Target, an Asp23/Gls24 family envelope stress response protein from Eubacteriales: MNELANTKAMDTVKIADEVVATIAGITALEVENIRLNLSGGLLSKKTSAKGVKVESKEDGLYLYMSATVKYGCQIHIVAQTLQQRVRKAVEDMTGLNVSSINVNVTTIVNDDLPVESPAVSDEE

Starting design, a minibinder of 64 residues: SERERREREIEEAYREEMAALRAARKELLARNDPERRERIDEKWDRLFERFYELFMRLLEEVRQ

The site centres on a hydrophobic helical surface formed by target V19, T22, I23, I26 and M93, bordered by the charged E18, E30, K50 and D92. Target loops add L42, L43 and a stretch around P118. The binder covers the site with two helices: the first supplies E17, L21, A24 and L28, while the second lays W44, L47 and F51 across the centre and extends toward the loops. All structures and binding outcomes here are predictions from a modelled interface, not measurements.

## Round 1: K43E + F51W

With K43E + F51W, the binder underperforms the starting design in silico. Binder K43 forms a salt bridge with target D92, and glutamate puts a like charge there instead. Binder W51 keeps the phenylalanine's contacts with target T22, I26 and L43 and adds L42. Repulsion is a plausible cost, though the larger ring may also contribute.

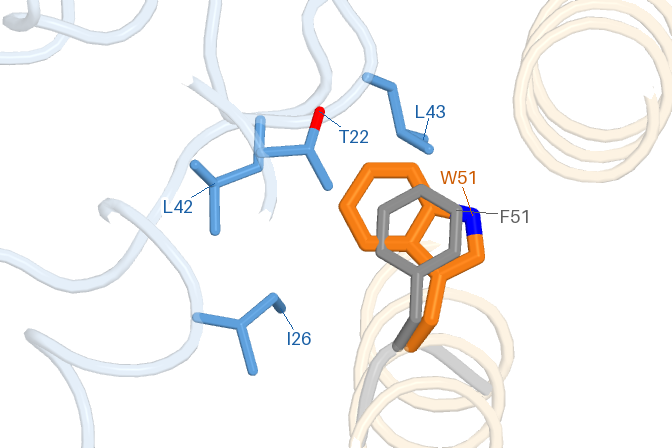
F51W beside target T22, I26, L42 and L43, with the old side chain gray, the new one orange and target residues blue. Each close-up shows one of several predicted models, with close polar atoms joined by dashes; the text follows the consensus of the predictions, so the two can differ.

## Round 2: L47F + L54Y

The pair L47F + L54Y outperforms the starting design in silico and becomes the incumbent. Binder F47 retains the leucine's contacts with target I23, I26 and M93 and also reaches T22. Further along the second helix, L54 meets only target L42, whereas Y54 adds I26 and L43 and hydrogen bonds to the L42 backbone. The rings probably cover the hydrophobic surface more fully, but their contributions cannot be separated.

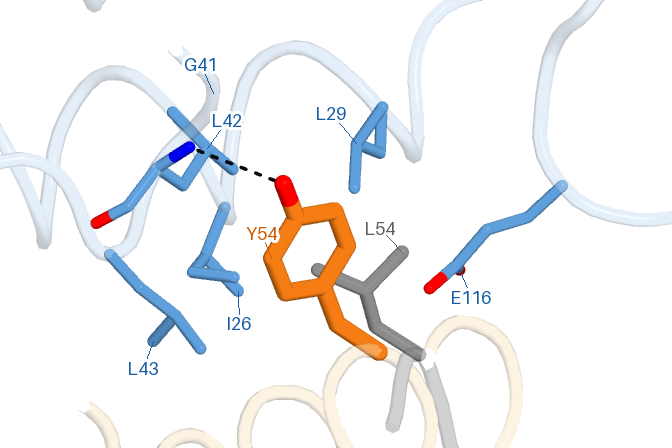
L54Y among target I26, L29, L42, L43 and E116.

## Round 3: E16G + A24I + E53N + L58F

Together, E16G + A24I + E53N + L58F underperform the incumbent in silico. Binder F58 extends from target L43 to S117 and P118, I24 stays on target V19, and position 53 has no steady contact before or after. Glycine at 16 removes a salt bridge to target K45 and may loosen the first helix, possibly outweighing the added packing.

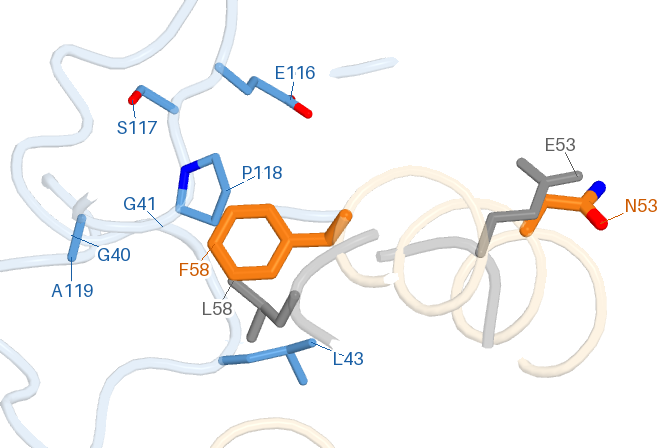
L58F and E53N, shown with target G41, L43, E116, S117 and P118.

## Round 4: A24F + R50N

A24F + R50N roughly matches the incumbent in silico and is not kept. Binder F24 spreads from target V19 to A16 and T94, while N50 replaces the salt bridge to target E30 with a hydrogen bond. A gain may cancel a loss, or neither substitution may matter much.

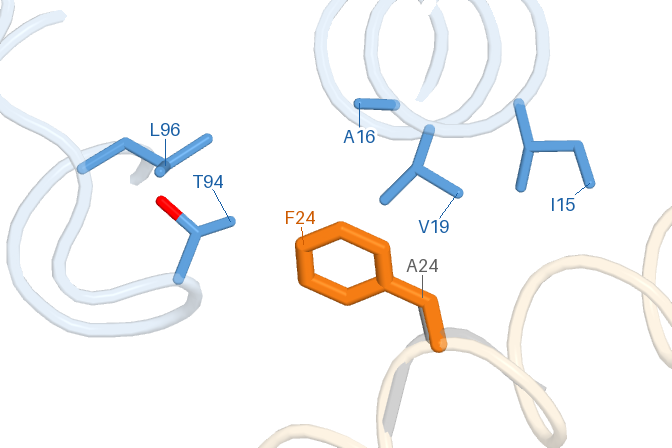
A24F near target I15, A16, V19 and T94.

## Round 5: A24G + F47Y

The variant A24G + F47Y underperforms in silico by a wide margin. Binder G24 gives up target V19 and only grazes I15. Binder Y47 hydrogen bonds to the backbone of target I23 but loses T22. Glycine's low helix propensity and a hydroxyl in largely nonpolar surroundings are both likely costs.

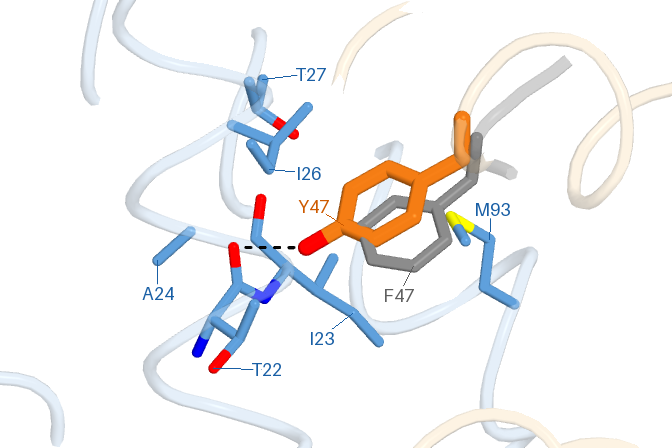
F47Y among target T22, I23, I26, T27 and M93.

## Round 6: A24L + L28V + R46Y + F47Y

In silico, A24L + L28V + R46Y + F47Y underperforms the incumbent. Binder L24 still meets target V19, while V28 keeps target T94 but loses I15. Binder Y46 hydrogen bonds to target E30, which loses its salt bridge with binder R50. Tyrosine at 47 trades target T22 and I23 for A89 and T27, hydrogen bonding to the latter. The new polar bonds apparently fail to repay the disturbed central packing.

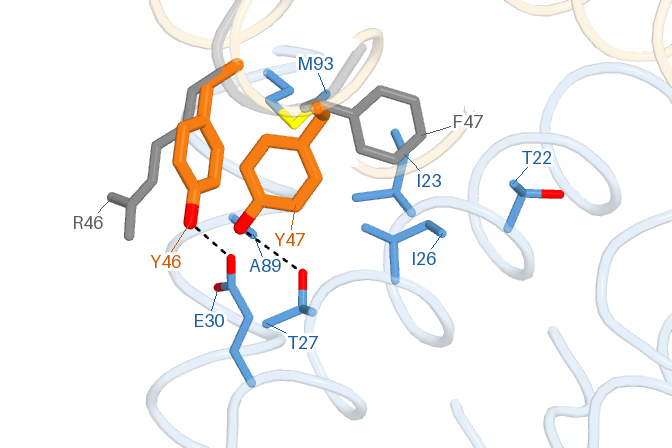
F47Y and R46Y with target I23, I26, T27, E30, A89 and M93.

## Round 7: E17D + F47V

Shortening two side chains with E17D + F47V gives a design that underperforms in silico. Binder D17 keeps the salt bridge to target K50 but loses the hydrogen bond to T22. Binder V47 no longer reaches target T22 or I23, and the pose shifts. Valine may be too small to fill this central position.

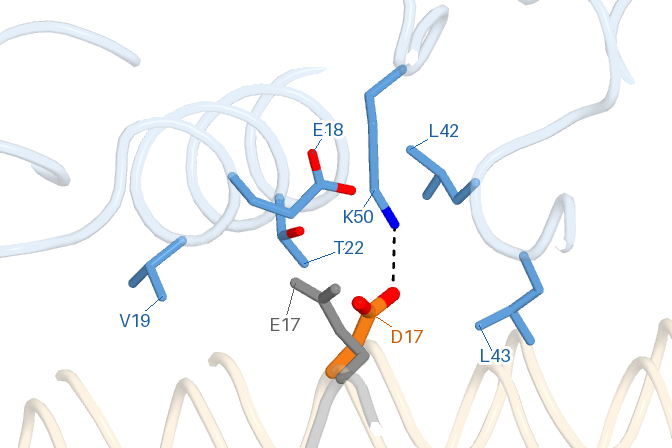
E17D with target E18, T22, L43 and K50.

## Round 8: A20G + L28S

A20G + L28S underperforms heavily in silico. In the incumbent, A20 lies at the fringe of target V19 and L28 rests against target I15 and T94. The variant cannot be placed reliably, so its contacts are unknown. Serine presumably removes a hydrophobic support, and both substitutions may weaken the first helix.

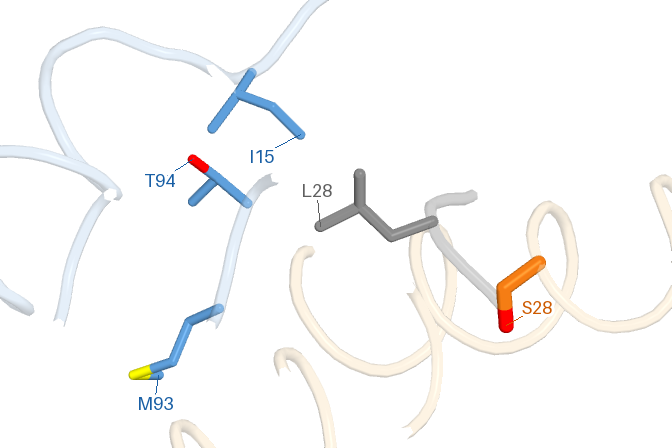
L28S near target I15, M93 and T94, with the variant laid onto the earlier design's pose.

## Round 9: R31A + E61R

Carrying R31A + E61R, the binder outperforms the incumbent in silico and replaces it. Binder A31 largely withdraws from target V13. Near the end of the second helix, E61 has no lasting partner, whereas R61 lies against target V115 and P118 and hydrogen bonds to the E116 backbone. Binder V62 also gains target P118. This hold on the loop is the likelier source of the gain, though neither substitution is tested alone.

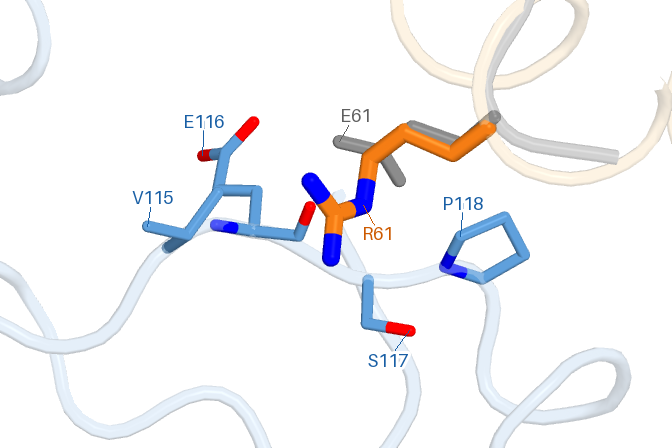
E61R beside target V115, E116, S117 and P118, with the old binder laid onto the new pose.

## Round 10: K43E + L58A

The combination K43E + L58A greatly underperforms the new incumbent in silico. No dependable pose emerges, so only the old contacts offer clues. Binder E43 would again face target D92 with a like charge, and A58 would lack the leucine's reach to target L43 and P118.

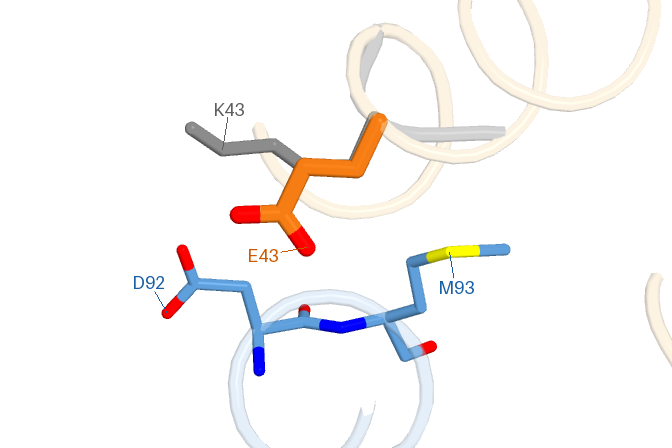
K43E near target D92 and M93, with the variant superimposed on the earlier design's pose.

## Round 11: A24D + I40L + R50Y + R61K

With A24D + I40L + R50Y + R61K, the design underperforms in silico. Binder D24 leaves target V19 for I15 and a hydrogen bond to the A16 backbone. Binder L40 gains packing against target M93, and Y50 gains target I26 but loses the E30 salt bridge. Binder K61 merely brushes the loop, without arginine's bond to the target E116 backbone, which suggests that positive charge alone does not secure that contact.

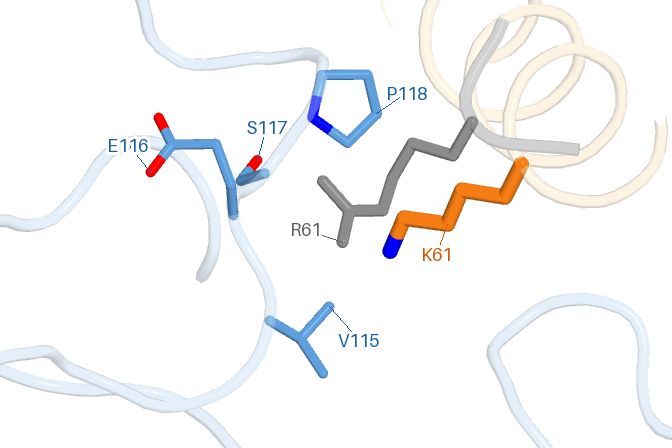
R61K beside the target loop from V115 to P118.

## Round 12: K43G + Y54V

K43G + Y54V underperforms the incumbent in silico. Binder G43 loses the bridge to target D92 and puts a flexible residue inside a helix. Binder V54 keeps only target I26, giving up L29, L42, L43, E116 and the backbone hydrogen bond. Binder R61 and V62 also lose target P118, so the tyrosine may help seat this end of the helix.

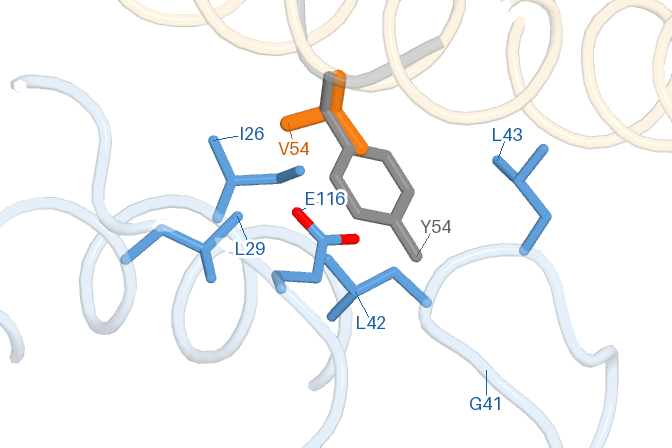
Y54V among target I26, L29, L42, L43 and E116.

## Round 13: E17Q + A24P

In silico, E17Q + A24P underperforms severely. Binder Q17 hydrogen bonds to target E18 and K50 and meets L43, but lacks the T22 contact and the K50 salt bridge. Binder P24 still meets target V19. These changes hardly explain so large a drop; proline's tendency to break a helix is a likelier cause.

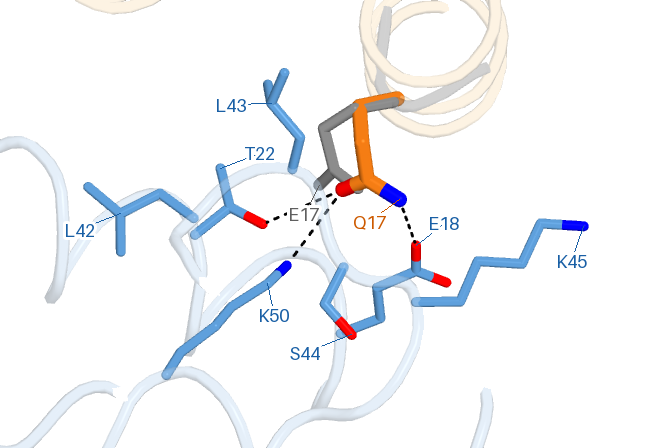
E17Q with target E18, T22, L43 and K50.

## Round 14: A31F + W44L

The substitutions A31F + W44L underperform in silico. Binder F31 finds target L96, and its neighbour N32 gains a hydrogen bond to the target T94 backbone. Binder L44 still touches target M93 but loses I23 and the hydrogen bond to the M93 backbone. Tryptophan offers both a broad face and a hydrogen bond donor, which the peripheral gains probably cannot replace.

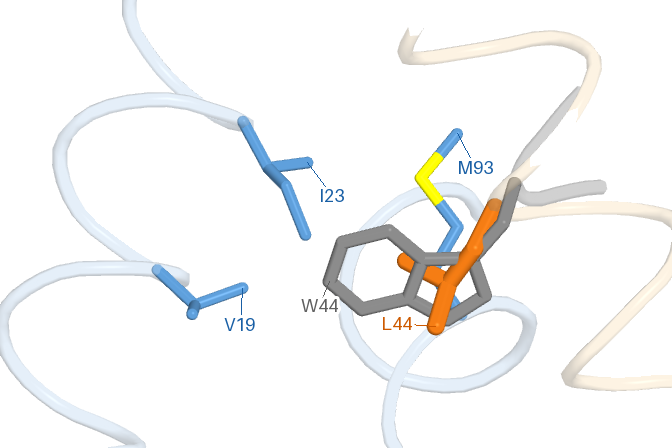
W44L beside target V19, I23 and M93.

## Round 15: E17T + A31Q

E17T + A31Q performs about level with the incumbent in silico and is not carried forward. Binder Q31, like alanine, only skims target V13. Binder T17 gives up the hydrogen bond to target T22 and the salt bridge to K50. Those bonds thus appear dispensable, perhaps because removing the glutamate also relieves repulsion from target E18.

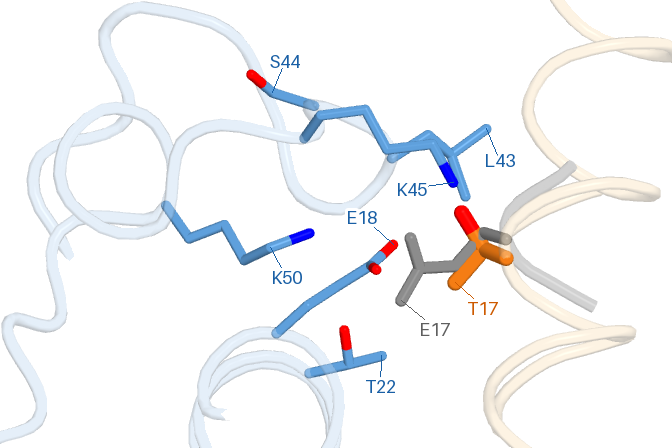
E17T with target E18, T22, L43 and K50.

## Round 16: R22Q + L28V + K43A + R50L

The set R22Q + L28V + K43A + R50L outperforms in silico and becomes the incumbent. Binder position 22 makes no steady contact either way, and V28 keeps target I15 and T94 while losing V13. Binder A43 lies against target D92 and M93, and L50 against target I26 and E30. The salt bridges at these positions disappear, suggesting that helix-friendly, nonpolar side chains can serve this rim well, although no single substitution can take the credit.

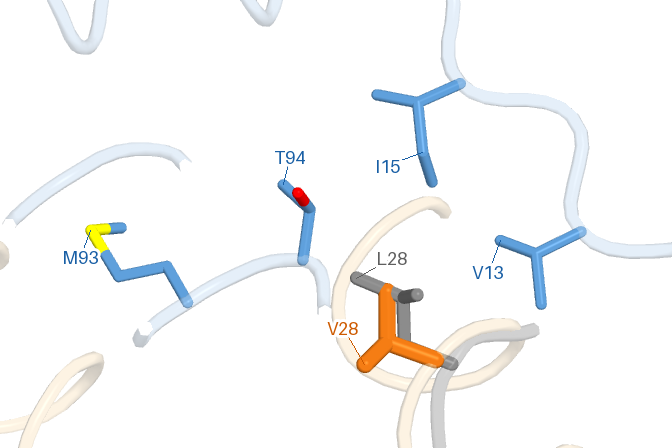
L28V near target V13, I15, M93 and T94.

## Round 17: F51L + L58Y

F51L + L58Y underperforms that incumbent in silico. Binder L51 keeps target I26 but loses L43, which also slips from binder A13. Binder Y58 meets target E116 and P118 just as leucine does. Poorer coverage of target L43 is a plausible cause.

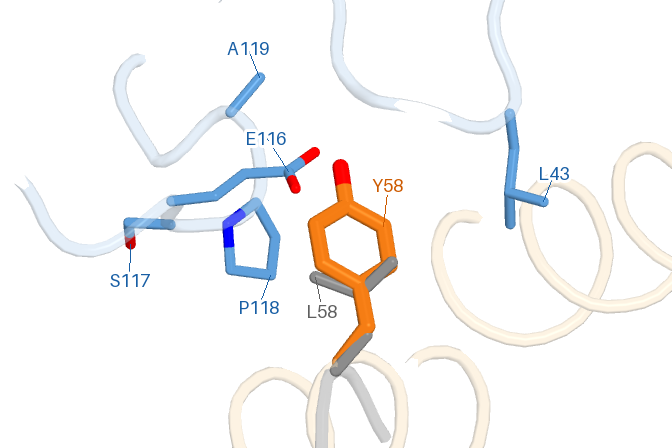
L58Y with target L43, E116, S117 and P118.

## The resulting design

The best design is that of round 16, which far outperforms the start in silico and carries R22Q + L28V + R31A + K43A + L47F + R50L + L54Y + E61R.

Final sequence: SERERREREIEEAYREEMAALQAARKEVLAANDPERRERIDEAWDRFFELFYEYFMRLLERVRQ

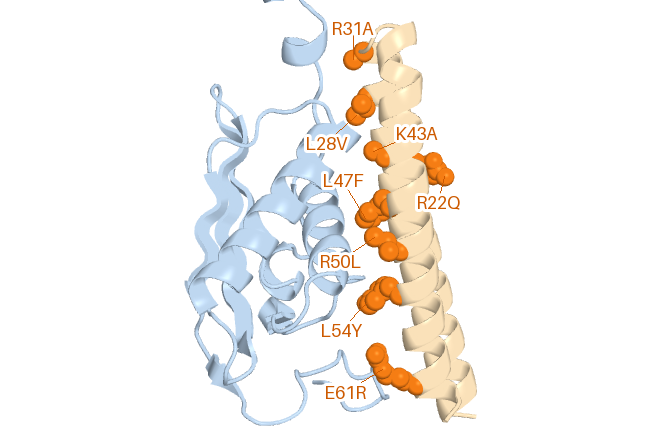
The final complex, with the target pale blue, the binder pale orange and side chains that differ from the start as orange spheres.

The predictions favor an aromatic core on the binder's second helix: W44 against target M93, F47 over target T22, I23 and I26, and F51 and Y54 linking target I26 to L43. They also favor side chains that combine packing with a hydrogen bond to the target backbone, as binder W44, Y54 and R61 do. Around this core, the preferred binder has leucine at 50 and 58, alanine at 24 and 43, and an aliphatic residue at 28. Salt bridges from binder positions 17, 43 and 50 appear optional.

Because substitutions always come in groups, the cautions are inferences. The predictions disfavor smaller residues in the binder's aromatic core, tyrosine at 47, glutamate at 43 facing target D92, serine at 28, and glycine or proline within either helix.